User: How can a small protein cover a greasy patch, satisfy an exposed strand edge and suit the acidic residues nearby, all at once? That is the problem at this site on antibiotic biosynthesis monooxygenase from Rhizobium.

Target: MSRPYKFIIAIELHPGTRSEILARAPEVQAATRAEPGCLSYNFFTCTDDPDRLVVVETWKDEAAHASHMEQDHTKRFIAFHEQFHRSLTFETINTGT

Starting minibinder, 89 residues: DDDDDDDRSLDEVFYAVFRALARLAEGVTIELSRPSDNGVELSARPPTRSRAVRASVRFANNERGFRRFKRRLLRALRRVVREARAAAA

This is the structural model for those sequences.
């Protein structure tokens, strides 16, 4: 009985770079949502801080997320966005076992 | 050009760290930041009121092996997570 694997990434961006990330977000969302085991994948903006983004991902299980990390579109996006963020904060949401 | 190789190597380091987080980030909040061109700062915060455990990993311009930097960064990541979990116990 596996439980969904939820992952939250909070991103602080360099000032003035949000549009670079948002221009790519539809493409990244579409590619990621097409992966087997992806239950949801979404970018969110902060209503009053243009330099903050959050990505929330839900996967069927940990293995589905591990497979996501091996995809070329994932690697390309990670390589692309690292130039724009000052920090990343990673948090998993445990389902209790 | 040669600059692409440097970018690809840093991409490899960050990819490795991000992948490791999927295995390690249970019960802690992990932050990665770049305070300088030649350094990465890591912190792991336990779910308790204990302070975050921090580490900094630097590399010099004359270091050619991004494999060594990757190894040191992953070692530091495992250490800060382990210490943060111990502090929560």

Expert: The binder uses its first helix and first strand, joined by a loop. On the helix, F18 lies against target I9, M69, I78 and F90, while Y15 and R19 reach target E70. On the strand, I30, L32 and R34 pair their backbones with target F90, L88 and R86. All structures and binding effects here come from computation, not measurement. Each design is compared with the template, the best design so far.

User: Does G27S in the binder sacrifice binding strength?

Expert: Yes, a great deal of predicted strength is lost. G27 sits in the loop and only grazes target T92. With serine there is no reliable model of the complex, so contacts cannot explain the loss. The loop may need a backbone shape that glycine adopts more easily.

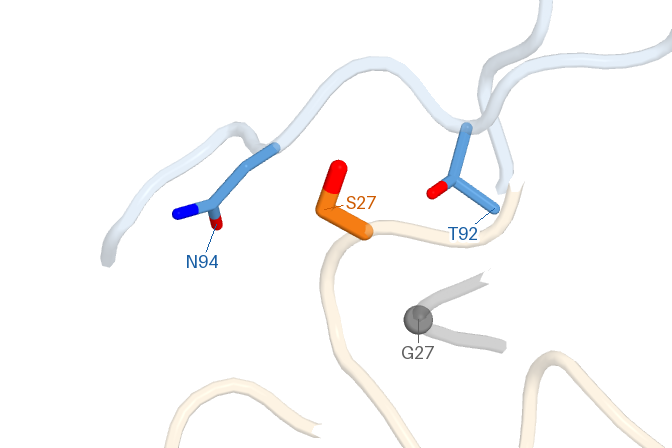
G27S near target T92 and N94, with the old side chain gray, the new one orange and target residues blue. Each close-up shows one of several predicted models, with close polar atoms joined by dashes; the description keeps to bonds found in a majority of the models.

User: Would the binder bind better or worse after E26R?

Expert: Better, by prediction, and this design becomes the template. The loop glutamate rests against target N94, whereas arginine forms a salt bridge with target E62. A positive charge probably suits this acidic neighbor better than a negative one.

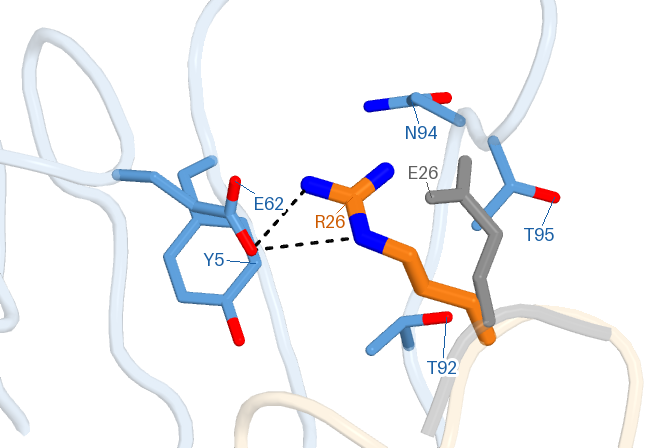
E26R with target Y5, E62, T92, N94 and T95.

User: Does the variant with L21A and A22L enhance binding?

Expert: Yes, it enhances modelled binding, and both helix changes carry forward. Position 21 still touches target F90. Position 22 keeps its backbone hydrogen bond to target Y5 and its contact with F7, but leucine also reaches I9, M69 and F90. Binder I30 gains packing on target F90 too. Fuller coverage of this hydrophobic patch is a plausible cause, though neither change is tested alone.

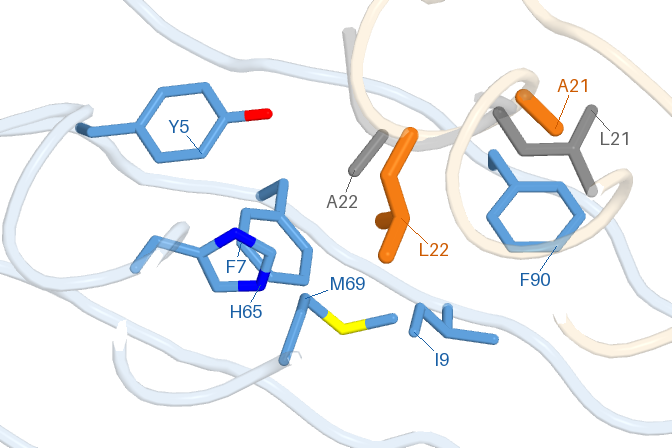
L21A and A22L with target Y5, F7, I9, M69 and F90.

User: Determine whether binding rises after S33D.

Expert: No, it is expected to fall. On the strand, serine lies against target S87, and aspartate hydrogen bonds to that residue. The new bond does not explain the decline, although partly shielding a carboxylate from water may cost more than the bond repays.

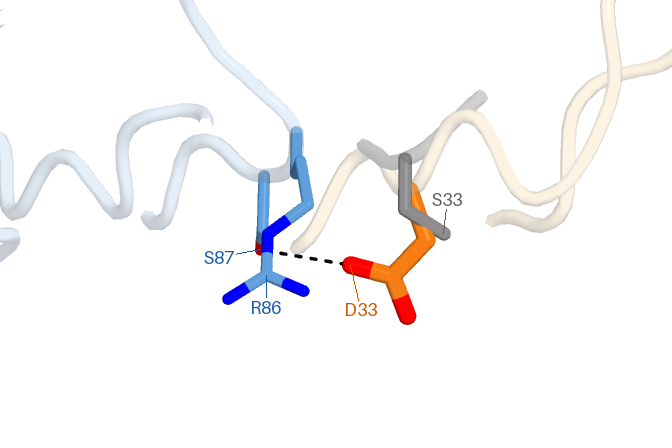
S33D beside target R86 and S87.

User: Do A25H and L32I together sacrifice strength?

Expert: Yes, computed strength drops sharply. In the loop, A25 touches target F90 and pairs its backbone with that of T92. Histidine loses that pairing, despite hydrogen bonding to target Y5 and T92 and reaching F7. On the strand, I32 keeps leucine's contacts. The ring may be too bulky for the loop, but the two effects cannot be separated.

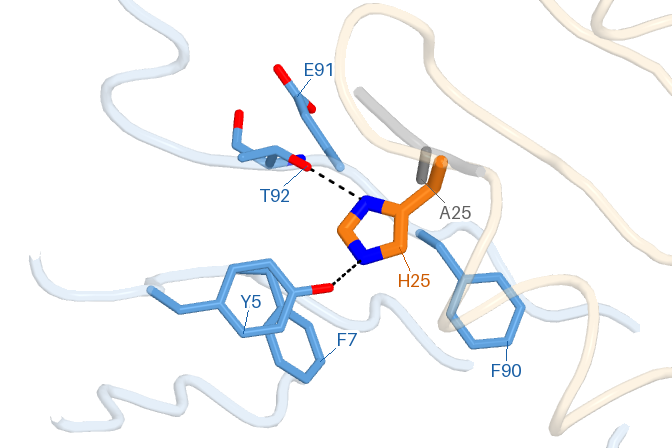
A25H among target Y5, F7, F90 and T92.

User: Is binding better or worse after R34K?

Expert: Neither, it is predicted to be similar, so the template keeps arginine. Both strand residues form a salt bridge with target E82 and pair with the backbone of R86. Lysine adds hydrogen bonds to the backbones of target E82 and H85, with no evident benefit.

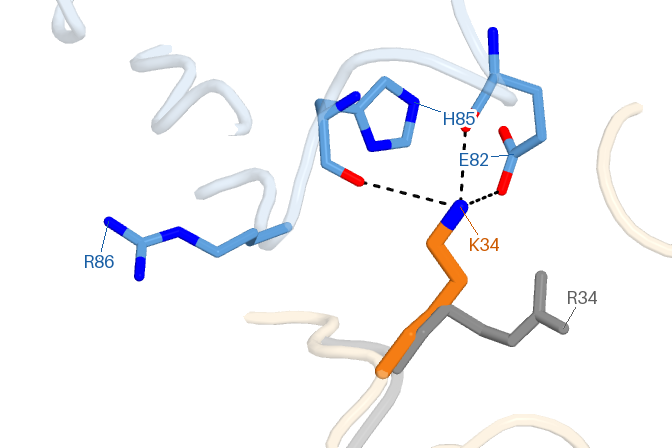
R34K with target E82, H85 and R86.

User: Does the V17T variant enhance binding?

Expert: No, modelled binding is essentially unaltered, and valine stays. Neither residue makes lasting contact with the target from this helix position, and threonine closely resembles valine in shape.

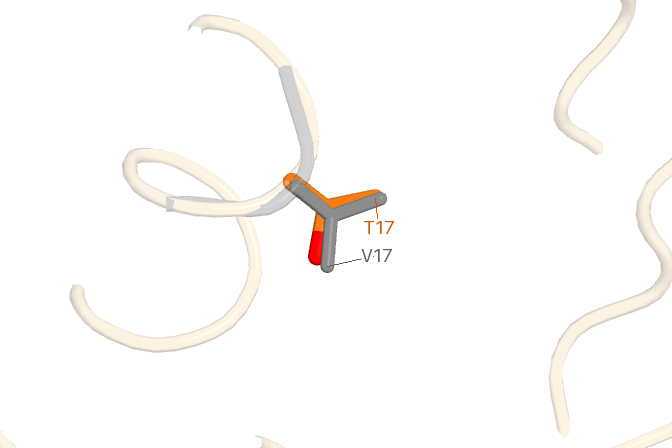
V17T, with no target residue close enough to draw.

User: Determine whether binding rises after L22V with A25G.

Expert: No, it falls in the prediction. Valine keeps target F7 and F90 and picks up H65, but no longer reaches I9 or M69. Glycine gives up alanine's packing on target F90 and its hydrogen bonds to T92. Both changes remove nonpolar surface, so either could be responsible.

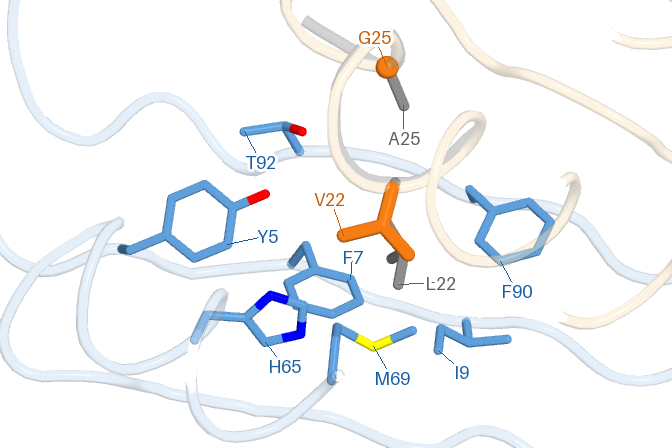
L22V and A25G with target F7, I9, H65, M69, F90 and T92.

User: Does V28W sacrifice binding strength?

Expert: Yes, the predicted loss is large. The loop valine only brushes target F90. With tryptophan, the backbone hydrogen bonds to target T92 and the whole binder shifts. Binder S9 and D11 gain contacts around target E82, but binder F14 leaves that residue, and Y15 loses target K75 and its hydrogen bond to M69. Accommodating the large ring seems to unseat the helix.

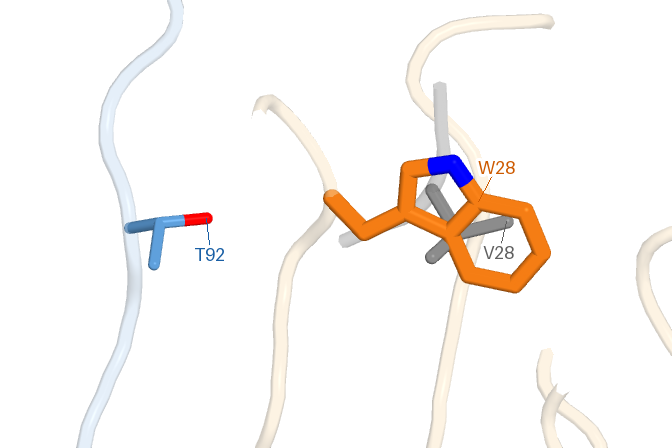
V28W near target T92, with the old binder laid onto the new pose.

User: Would the binder do better or worse with L32S?

Expert: Neither, computed binding is similar, and leucine stays. Serine loses the packing on target F90 but keeps the backbone pairing with L88, while binder E31 gains contact with target S87. The backbone may matter more than the side chain here.

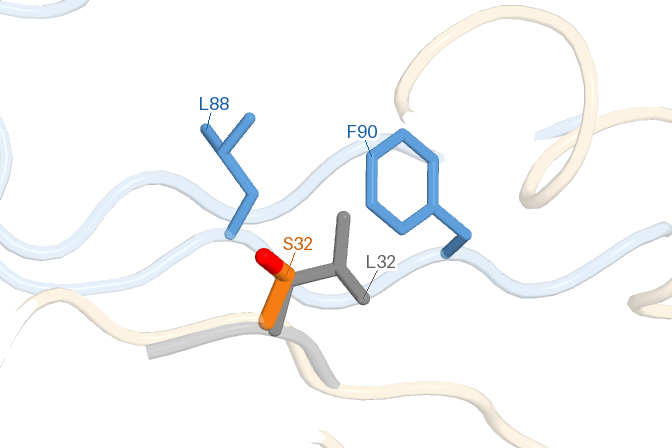
L32S beside target L88 and F90.

User: Does the E31H variant enhance binding?

Expert: No, expected binding is about the same, so the template stands. Glutamate skims target S87, L88 and T89 from the strand, and histidine hydrogen bonds to T89. Such a bond may merely replace one to water.

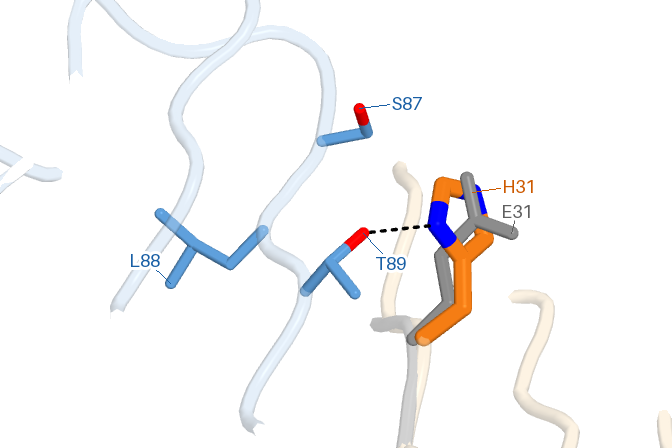
E31H with target S87, L88 and T89.

User: Determine whether binding rises after D11E with R26G.

Expert: No, predicted binding falls. On the helix, the longer glutamate settles against target A79, which aspartate only grazes in the template. In the loop, glycine removes the salt bridge to target E62, and binder A25 loses its backbone pairing with target T92. Given the E26R result, losing arginine is the likelier cause, though this design does not isolate it.

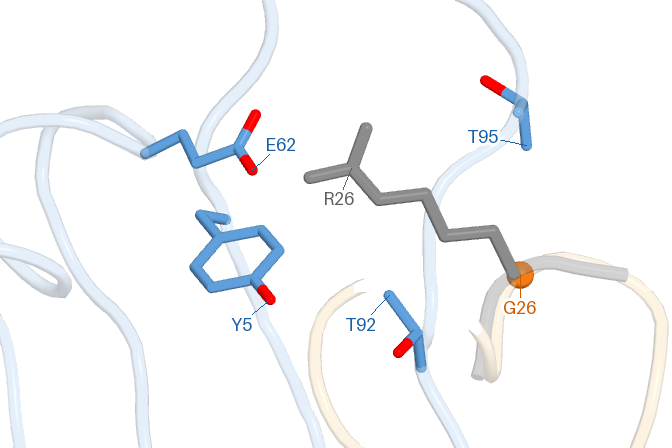
R26G with target Y5, E62, T92 and T95.

User: Does A25S sacrifice binding strength?

Expert: No, modelled strength is preserved, though the template keeps alanine. Serine still touches target F90, and a side-chain hydrogen bond to T92 replaces the backbone ones. Binder R26 gains contact with target T92, while L22 loses its bond to target Y5. These exchanges appear to balance.

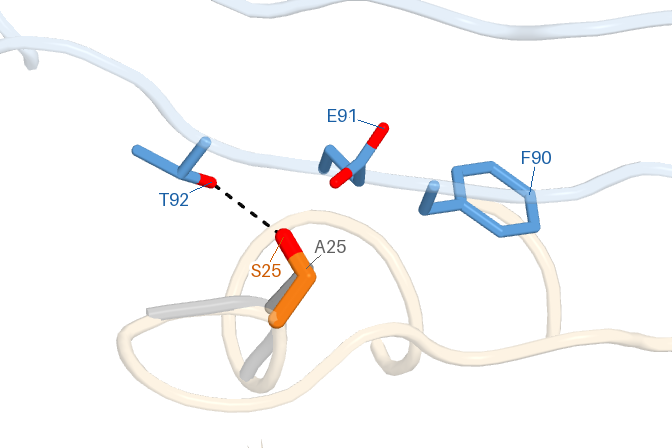
A25S beside target F90, E91 and T92.

User: Would the binder bind better or worse after V13L?

Expert: Better, as computed, and this design is the new template. Neither residue has a steady contact with the target, so direct contacts do not explain the gain. Further along the helix, F18 now touches target H81, suggesting that leucine adjusts how the helix sits. Leucine also generally favors helices more than valine does.

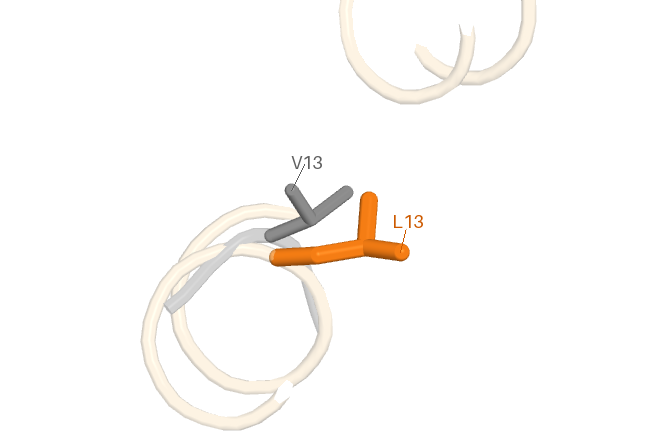
V13L, with no target residue close enough to draw.

User: Does V17T enhance binding on this template?

Expert: No, it reduces predicted binding, although it is neutral on the earlier template. Position 17 again makes no lasting target contact before or after, so the cause is unclear. With L13 one helical turn away, a polar group may fit the binder's own packing less well.

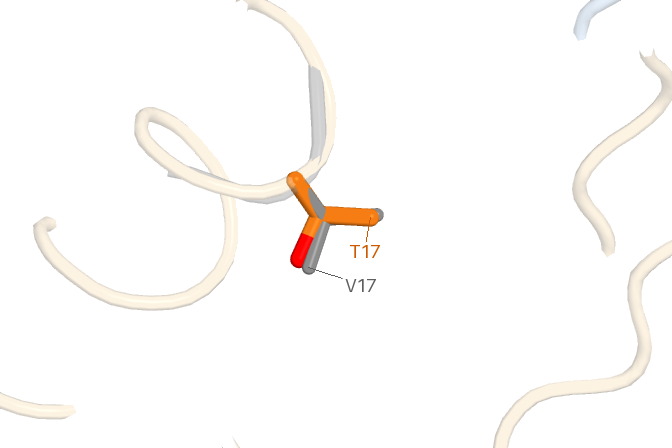
V17T in close-up, with no target residue near enough to show.

User: Determine whether binding rises after Y15W with L22I.

Expert: No, it is predicted to fall steeply. Tryptophan still lies against target M69, K75 and I78, but loses tyrosine's hydrogen bonds to E70 and the M69 backbone. Isoleucine trades target I9 for H65 and loses the bond to Y5. Binder F18 and R19 also lose contact with target H81 and M69, respectively. The missing hydroxyl, the altered branching or both could be responsible.

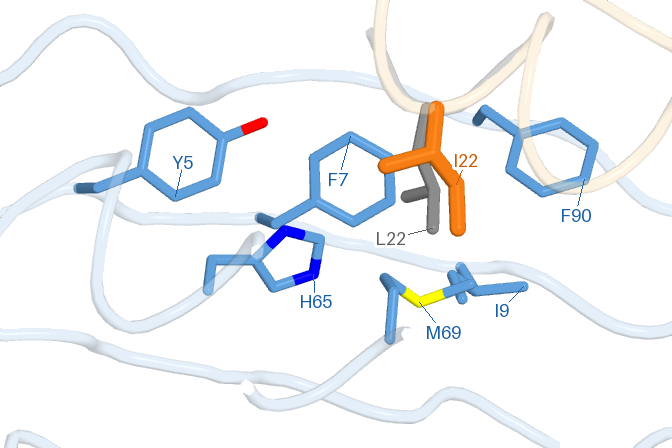
L22I among target Y5, F7, I9, H65, M69 and F90.

User: Does F18M sacrifice binding strength?

Expert: Yes, heavily, according to the prediction. From the helix, phenylalanine spans target I9, M69, I78, H81, L88 and F90. Methionine retains only I78, L88 and F90. A slim, flexible chain apparently cannot fill this broad hydrophobic surface as the ring does.

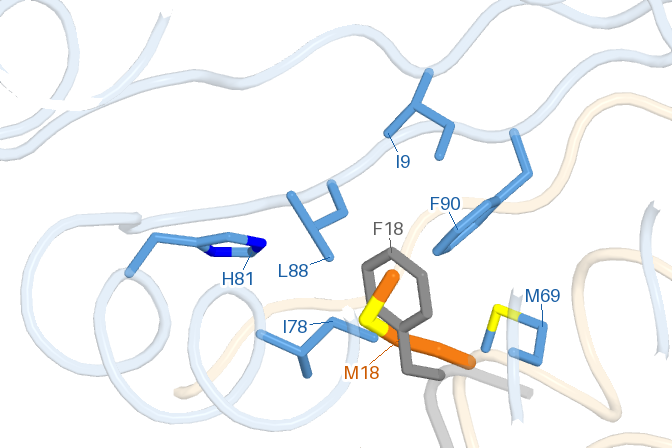
F18M with target I9, M69, I78, H81, L88 and F90.

User: Would this template bind better or worse after R34K?

Expert: Neither, expected binding is again similar, and arginine stays. Lysine preserves the salt bridge to target E82 and the pairing with R86, and adds a hydrogen bond to the E82 backbone. Either positive side chain seems to serve.

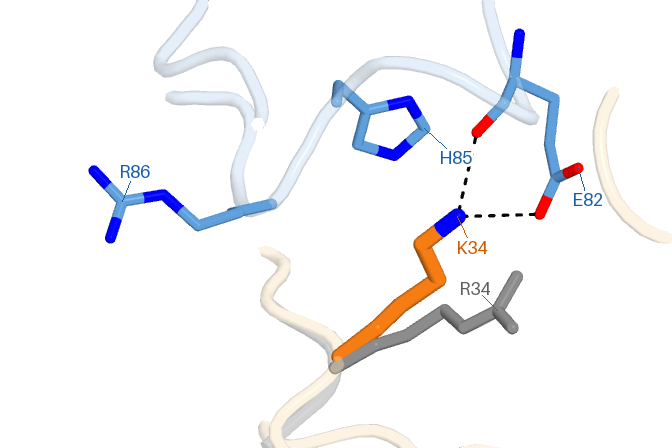
R34K beside target E82, H85 and R86.

User: Does the A21G variant enhance binding?

Expert: No, it reduces modelled binding. Alanine's methyl group rests on target F90, which glycine hardly reaches. The lost packing and glycine's tendency to loosen helices may both contribute.

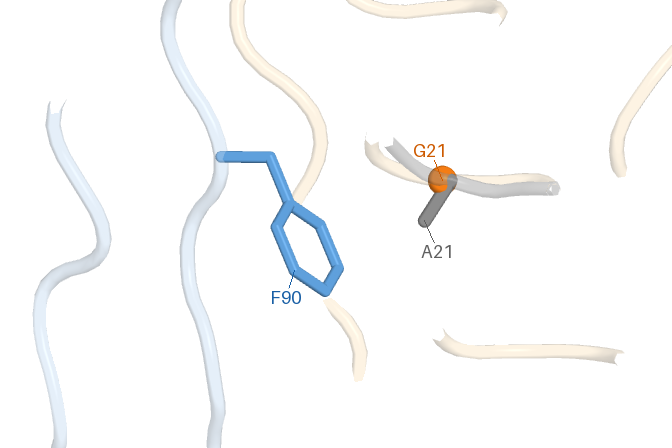
A21G beside target F90.

User: Which design is best overall?

Expert: The one carrying V13L, L21A, A22L and E26R. It is predicted to bind far better than the start, and its interface is modelled with confidence.

Final sequence: DDDDDDDRSLDELFYAVFRAALRLARGVTIELSRPSDNGVELSARPPTRSRAVRASVRFANNERGFRRFKRRLLRALRRVVREARAAAA

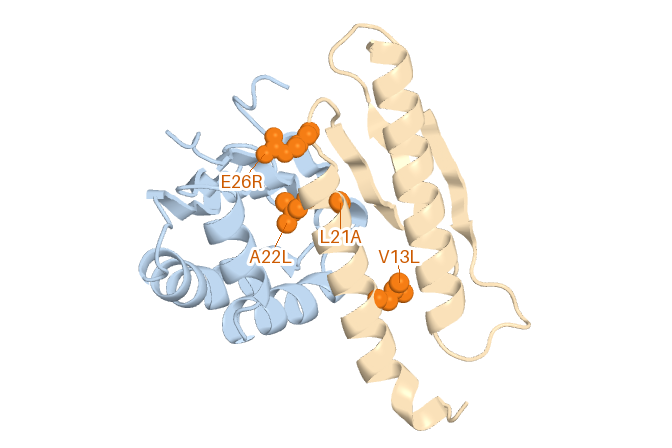
The whole final complex, with the target pale blue, the binder pale orange and side chains that differ from the start as orange spheres.

User: What does this target want from a binder?

Expert: The predictions favor a helix that covers the hydrophobic patch around target I9, M69 and F90, with phenylalanine at binder position 18 and leucine at 22 alongside alanine at 21. Binder F14 extends the packing toward target H81 and L88, while Y15 and R19 engage target E70. Away from the interface, they favor leucine at 13 together with valine at 17.

In the binder's loop, they favor alanine or serine at 25, arginine at 26 facing target E62, and glycine at 27. The strand pairs through the backbones of 30, 32 and 34, tolerates histidine at 31 or serine at 32, and accepts arginine or lysine at 34 opposite target E82.

The single changes to avoid, by these predictions, are methionine at 18, glycine at 21, serine at 27, tryptophan at 28, aspartate at 33 and, once L13 is present, threonine at 17. Tryptophan at 15, beta-branched residues at 22, histidine or glycine at 25 and glycine at 26 also look unfavorable, though each appears only alongside another change.